# Redesigning a nanobody against the toxin ParE1/3/4

The target, toxin ParE1/3/4 from Sphingomonas: MTRSIWSASALADLGDIDRYFQDRSPDFARRVGASAIDAARLLADSPYLGPAFAGEIRKWSIRGTEYFILYRPVPDGVDIVRVMHSRRDTPHES

The starting nanobody: QVQLVESGGGLVQPGGRLRLSCAASGFTFSDYVMQWYRQSPGTERELVAAILNEDDGTDYGDSVKGRFTISRDNAKTTVYLEMNSLKPEDTATYYCSARYNSDRYWGRGTQVTVSS

Structure prediction before any mutation:
């Protein structure tokens, strides 16, 4: 039996997405969350499907959004490490 | 209308080979993760293989790793499963599956029987 375990950081990332879109596009935030959960289930069965990102961490882009999952294969599935936005237009602090 | 049509199943002796094909239509094939699952009577479906792209992104169930190879041809909208060194334990109905976020489609399956 395979499993997906969500880190505190990944759960916080989902919470941040929900809060950001609550008054803007709550349906979009719901789709990101649902798609992330579905991706975690896919990756639990196919841990090496996503491309390598750094060390043991692999990346999975959530289709139809600007978000991606960082995750780690483990013996019985995956650990979900982060859910992050693929584009960063925050200026460099200078 | 989404369709996934498997073919290439059959009866084969232990140690034999088969190649399964799954012809897909009704969706943008290159956008979907393609998978093979199998199911024996009294068991749950289990992942056999998954493929993201033609040249990248594959994974396999532990029991078939090194013996089975998944591939896809986006121009022909077809996914393949090359099965080598077949064992009686590989006897199952093999299902093609397509997945994009929460969307998932299944084929009707093709029977593979490995027996003396």
């Amino acid at each position: 039996m395979t499993r997906s375990i969500w880190s505190a950081s990944a759960l916080a990332d989902l919470g941040d997405i929900d809060r950001y879109f609550q008054d803007r596009s709550p349906d979009f935030a719901r789709r990101v969350g649902a798609s992330a959960i579905d991706a975690a289930r896919l990756l639990a069965d196919s841990p090496y499907l996503g491309p390598a990102f750094a060390g043991e961490i692999r990346k999975w882009s959530i289709r139809g959004t600007e978000y991606f999952i960082l995750y780690r294969p483990v013996p019985d599935g995956v650990d979900i490490v982060r859910v992050m936005h693929s584009r960063r237009d925050t200026p460099h602090e200078s | 209308q989404v369709q996934l049509v498997e073919s290439g199943g059959g009866l084969v002796q232990p140690g034999g080979r088969l190649r399964l094909s799954c012809a897909a239509s009704g969706f943008t094939f290159s956008d979907y993760v393609m998978q093979w699952y199998r199911q024996s009577p009294g068991t749950e479906r289990e992942l056999v293989a998954a493929i993201l792209n033609e040249d990248d992104g594959t994974d396999y169930g532990d029991s078939v790793k090194g013996r089975f190879t998944i591939s896809r041809d986006n121009a022909k909208t077809t996914v393949y499963l090359e099965m080598n060194s077949l064992k009686p334990e590989d006897t199952a109905t093999y299902y093609c599956s397509a997945r994009y976020n929460s969307d998932r489609y299944w084929g009707r399956g093709t029977q593979v029987t490995v027996s003396s």

The site spanned a helical stretch of the target from Ala34 to Asp45, a loop from Ser46 to Pro51, the strand residue Trp60 and a second loop around Arg63. Numbering is sequential along each chain, with no antibody scheme. Every structure and outcome here was computed, not measured. Each design was compared with the incumbent, the best one so far.

## Q35L and D59E

With Q35L and D59E engineered in, the target was predicted to find the binder a looser partner. The binder's Gln35 had only grazed the target, but its Asp59 had packed against Ser46 and Tyr48 and hydrogen-bonded to the Tyr48 backbone. Glutamate may overreach that bond, though no reliable pose emerged and the changes were not separated.

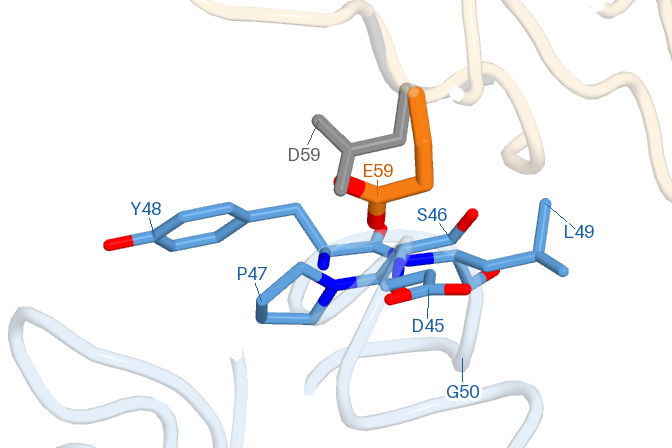
D59E overlaid on the earlier pose near target Ser46 and Tyr48, with the old side chain gray, the new one orange and the target blue. Dashes in these pictures mark polar contacts in a single prediction; the text goes by what most predictions agree on, which may be fewer bonds.

## Y100W

Introducing Y100W lowered the predicted affinity. Tyr100, in the binder's CDR3, had rested against the target's Arg63. Tryptophan could not be placed with confidence, so its larger ring may fit poorly there.

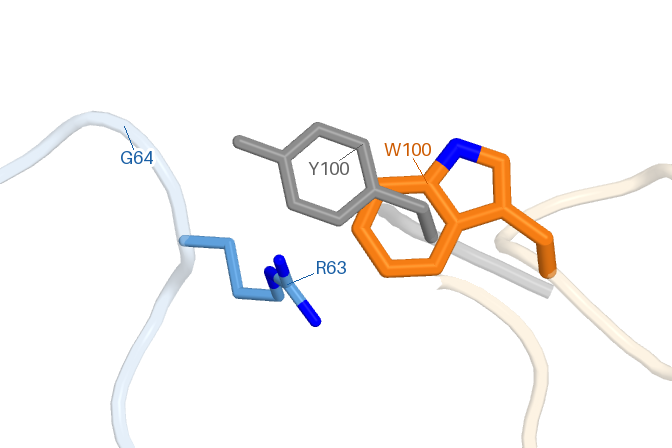
Y100W beside target Arg63 and Gly64.

## I51L and N101G

For the I51L and N101G variant, modelled binding stayed about the same. Either residue at binder position 51 merely brushed the target's Leu49. Glycine gave up Asn101's packing and backbone hydrogen bond with target Arg63, and the binder's Val33 left Trp60. Perhaps in compensation, its Arg99 and Arg104 formed salt bridges with Asp45, and its Gln35 hydrogen-bonded to Ser46.

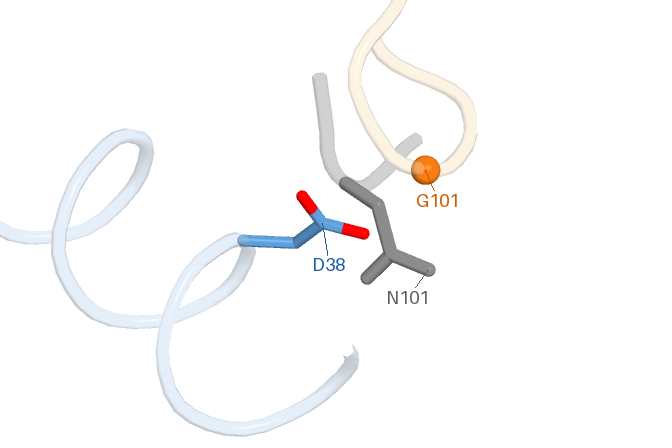
N101G near target Asp38, with the old binder overlaid on the new pose.

## N53D and S102T

Once N53D and S102T were introduced, the nanobody became a far tighter binder in the prediction. Its residue 53, in CDR2, made no lasting contact before or after. Ser102 had skimmed the target's Asp38, whereas Thr102, with its extra methyl group, packed on Ala34. The binder's Arg99 also gained a salt bridge with Asp38. The pair shared the credit and became the incumbent.

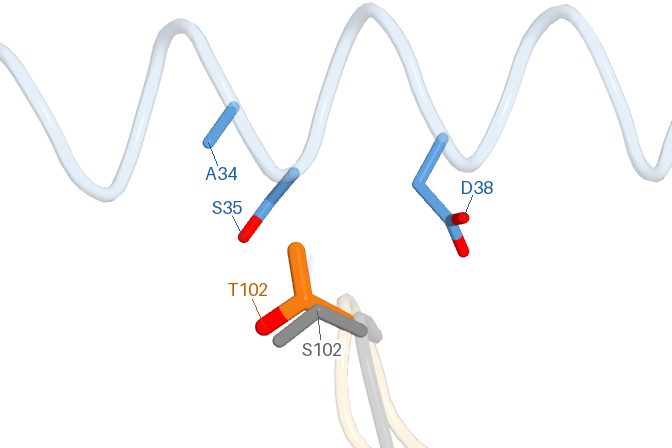
S102T beside target Ala34, Ser35 and Asp38.

## V33A and Y100S

With V33A and Y100S, the target was expected to find a much looser partner. In the incumbent, Val33 packed on the target's Trp60, while Tyr100 lay against Arg63 and hydrogen-bonded to the Gly64 backbone. Shrinking both probably removed useful packing, and no dependable complex was found.

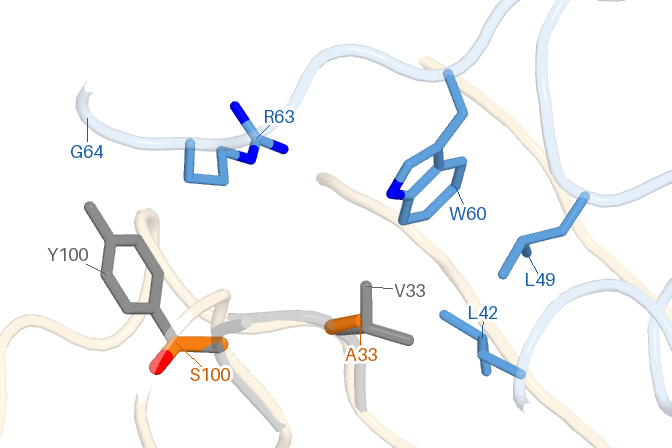
V33A and Y100S overlaid on the earlier pose near target Trp60, Arg63 and Gly64.

## A50M, L52Q and R99L

Introducing A50M, L52Q and R99L sharply lowered the computed affinity and left the pose uncertain. The binder's Ala50 and Leu52 had covered the target's Leu49, with Leu52 also reaching Trp60. The changes added bulk and polarity at this greasy patch and removed the charge that paired Arg99 with target Asp38. Any of them could have hurt.

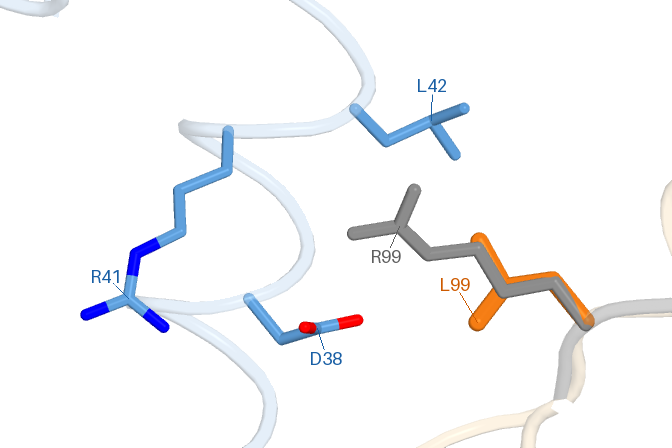
R99L overlaid on the earlier pose near target Asp38 and Leu42.

## Q35K and L52M

For the Q35K and L52M variant, predicted binding deteriorated badly. Lysine put a charge where the binder's Gln35 had grazed the target's Leu42, and methionine lengthened the side chain facing Leu49 and Trp60. Without a trustworthy pose, the cause stayed open.

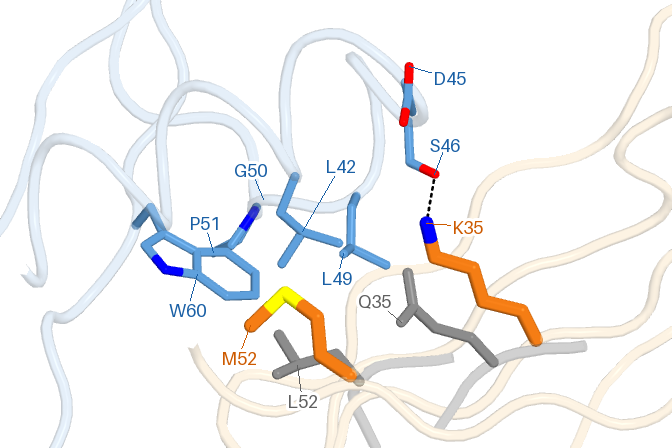
L52M and Q35K near target Leu42, Leu49 and Trp60.

## G57K, D59N and Y100N

Once G57K, D59N and Y100N were introduced, the nanobody was modelled as a far weaker binder, with no settled position. Together they put a long side chain near the target's Leu49, neutralized the aspartate at Tyr48 and took the aromatic ring away from Arg63.

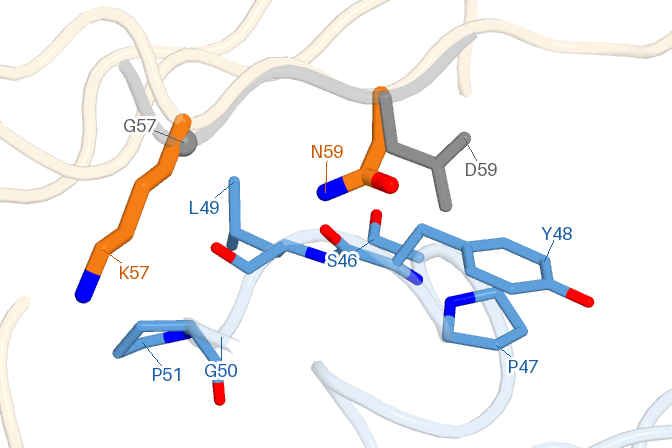
D59N and G57K overlaid on the earlier pose near target Tyr48 and Leu49.

## R99M

With R99M alone, the target was predicted to find a much looser partner. The binder's Arg99 had packed on Leu42 and held Asp38 through a salt bridge and a backbone hydrogen bond. Methionine can mimic the packing but not the polar links, which this incumbent apparently relied on. The pose became unreliable.

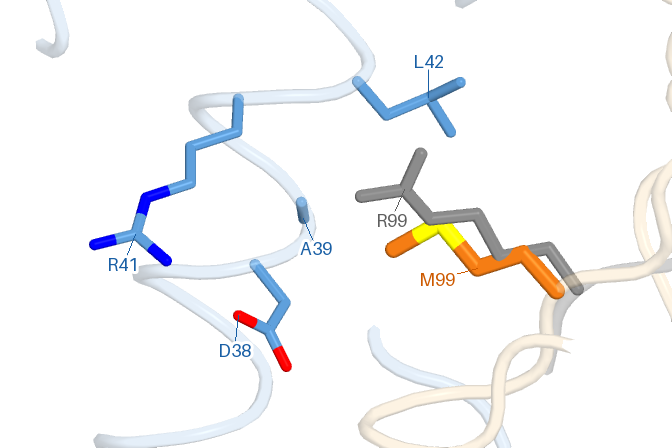
R99M beside target Asp38 and Leu42.

## T102G

Introducing T102G greatly lowered the expected affinity, and no convincing complex remained. Glycine removed the side chain that had packed on the target's Ala34 and may also have loosened CDR3.

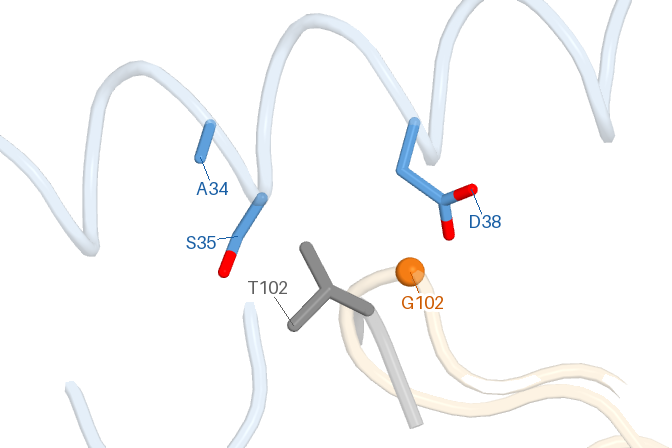
T102G beside target Ala34 and Ser35.

## L52Y, R99L and Y100I

For the L52Y, R99L and Y100I variant, computed binding fell steeply. Tyrosine may have crowded the target's Leu49 and Trp60, leucine could not pair with Asp38, and isoleucine offered Arg63 no ring. With the pose unresolved, none could be singled out.

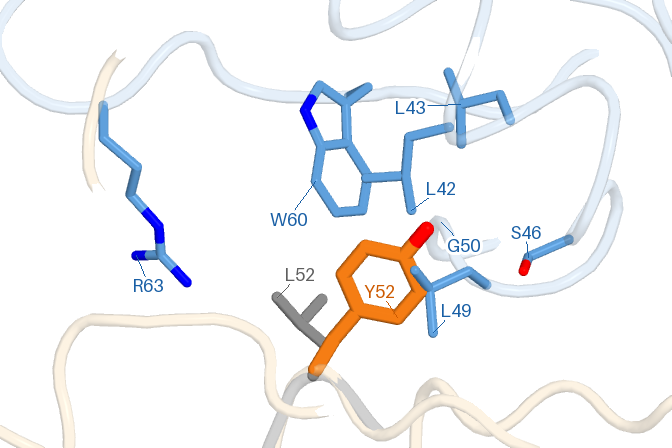
L52Y overlaid on the earlier pose near target Leu49 and Trp60.

## D59N, R99N and T102L

Once D59N, R99N and T102L were introduced, the nanobody became a much weaker predicted binder. The replaced residues had held the target's Tyr48, Asp38 and Ala34, respectively. Disturbing all of these at once may explain why it no longer docked reliably.

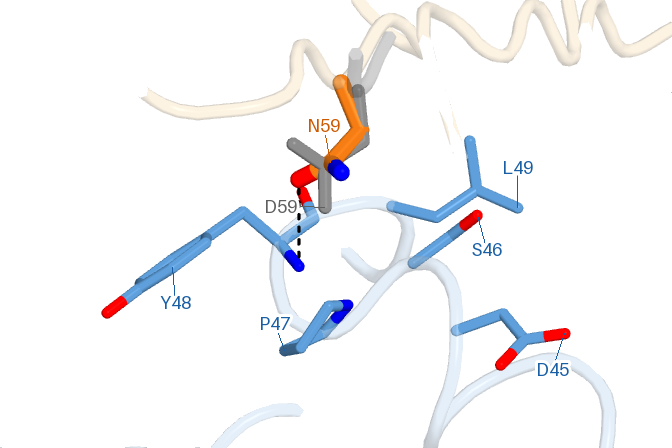
D59N beside target Ser46 and Tyr48.

## L52T

With L52T engineered in, the target was predicted to find a far tighter partner. The binder's Thr52 packed on Leu49 and Trp60 just as leucine had. Its neighbors Asp53 and Glu54 now formed salt bridges with the target's Arg63, and Glu54 packed against it too. The shorter side chain plausibly let CDR2 settle closer. This design became the incumbent.

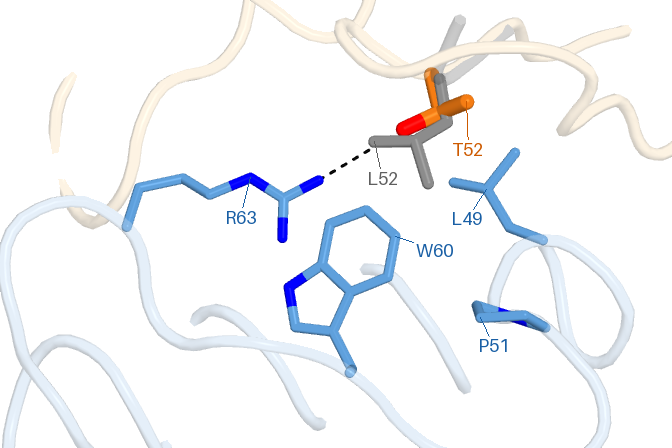
L52T near target Leu49, Trp60 and Arg63.

## D55G, G57N and R99S

Introducing D55G, G57N and R99S raised the modelled affinity. Binder position 55 had no stable contact either way, while Asn57 turned glycine's glancing touch into a hydrogen bond to the target's Leu49 backbone. Ser99 gave up arginine's bond to the Asp38 backbone and only brushed Leu42, and the binder's Glu54 let go of Arg63.

Arg99 had already lost its salt bridge in the L52T design, which may have made it easier to replace. All three changes were carried forward, their separate effects unknown.

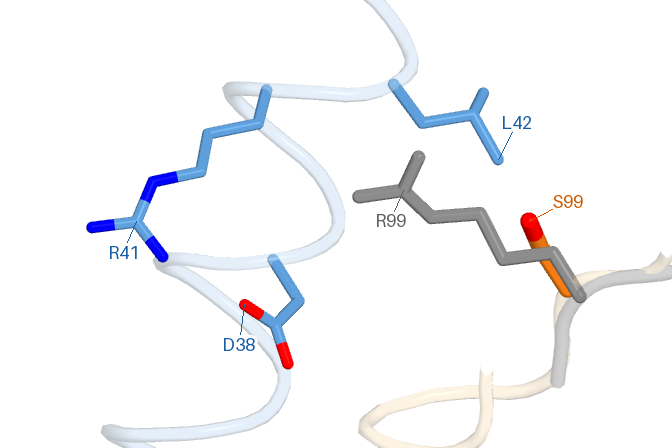
R99S beside target Asp38 and Leu42.

## A50L, T58V and N101Y

For the A50L, T58V and N101Y variant, predicted binding deteriorated severely, with no credible pose. The binder's Ala50 had packed on Leu49, and its Asn101 had sat against Ser35 while hydrogen-bonding to the Arg63 backbone. Larger residues may not fit at either spot. Its Thr58 had been peripheral.

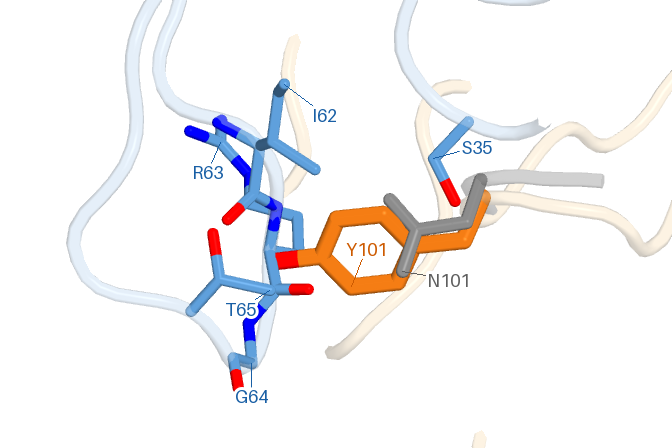
N101Y overlaid on the earlier pose near target Ser35 and Arg63.

## Q35K and T58N

Once Q35K and T58N were introduced, the nanobody became a weaker binder in the model. Yet its Lys35 went beyond glutamine's light touch, packing on the target's Leu42, hydrogen-bonding to that residue's backbone and to Ser46, and forming a salt bridge with Asp45. Asn58, like threonine, skimmed Tyr48 and Leu49. These contacts do not explain the decline.

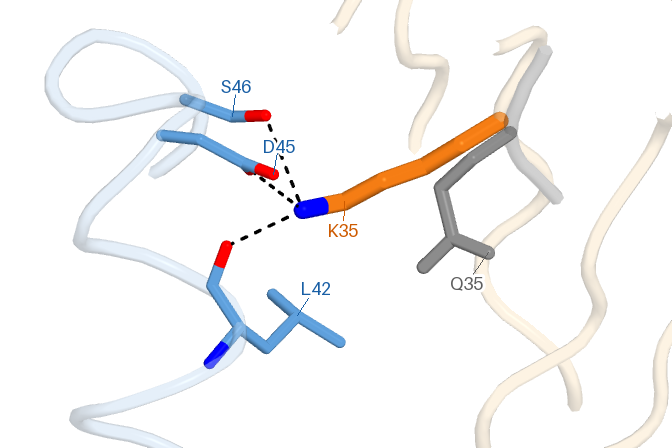
Q35K beside target Leu42, Asp45 and Ser46.

## What this target wants

The best design carried L52T, N53D, D55G, G57N, R99S and S102T. It was predicted to bind far better than the start, through a confidently modelled interface.

Its sequence: QVQLVESGGGLVQPGGRLRLSCAASGFTFSDYVMQWYRQSPGTERELVAAITDEGDNTDYGDSVKGRFTISRDNAKTTVYLEMNSLKPEDTATYYCSASYNTDRYWGRGTQVTVSS

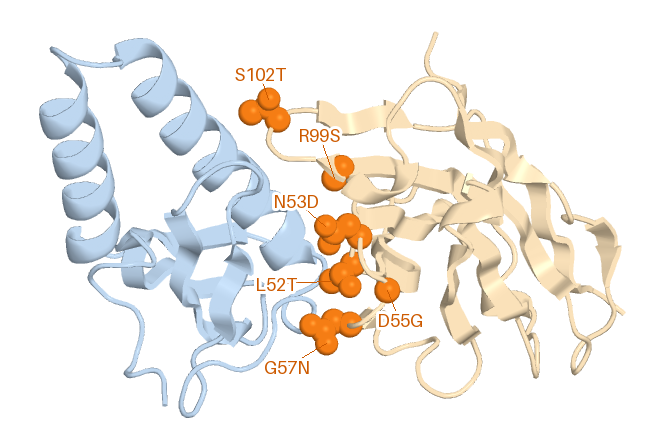
The final complex, with the target pale blue, the binder pale orange and the changed side chains as orange spheres.

The predictions favor compact side chains over the target's hydrophobic Leu42, Leu49 and Trp60, supplied by the binder's Val33, Ala50 and especially Thr52. Beside that patch, the preferred design used the binder's Asn57 and Asp59 to hydrogen-bond to the backbone of Leu49 and Tyr48, and its framework residues Tyr37 and Leu47 to meet Asp45.

At the target's Arg63, the models favor an acidic partner in Asp53 and an aromatic one in Tyr100. The binder's Asn101 added a backbone hydrogen bond there, though glycine was tolerated in one early design. Its Thr102 supplied modest packing against the target's Ala34.

The predictions argue against glycine at binder position 102 and against tryptophan at 100. More tentatively, since these changes came in groups, they discourage extra bulk at 50 or 52 and any change at 33, 35 or 59. Position 99 seemed to depend on context: methionine fared badly while arginine was paired with the target's Asp38, but serine was accepted later.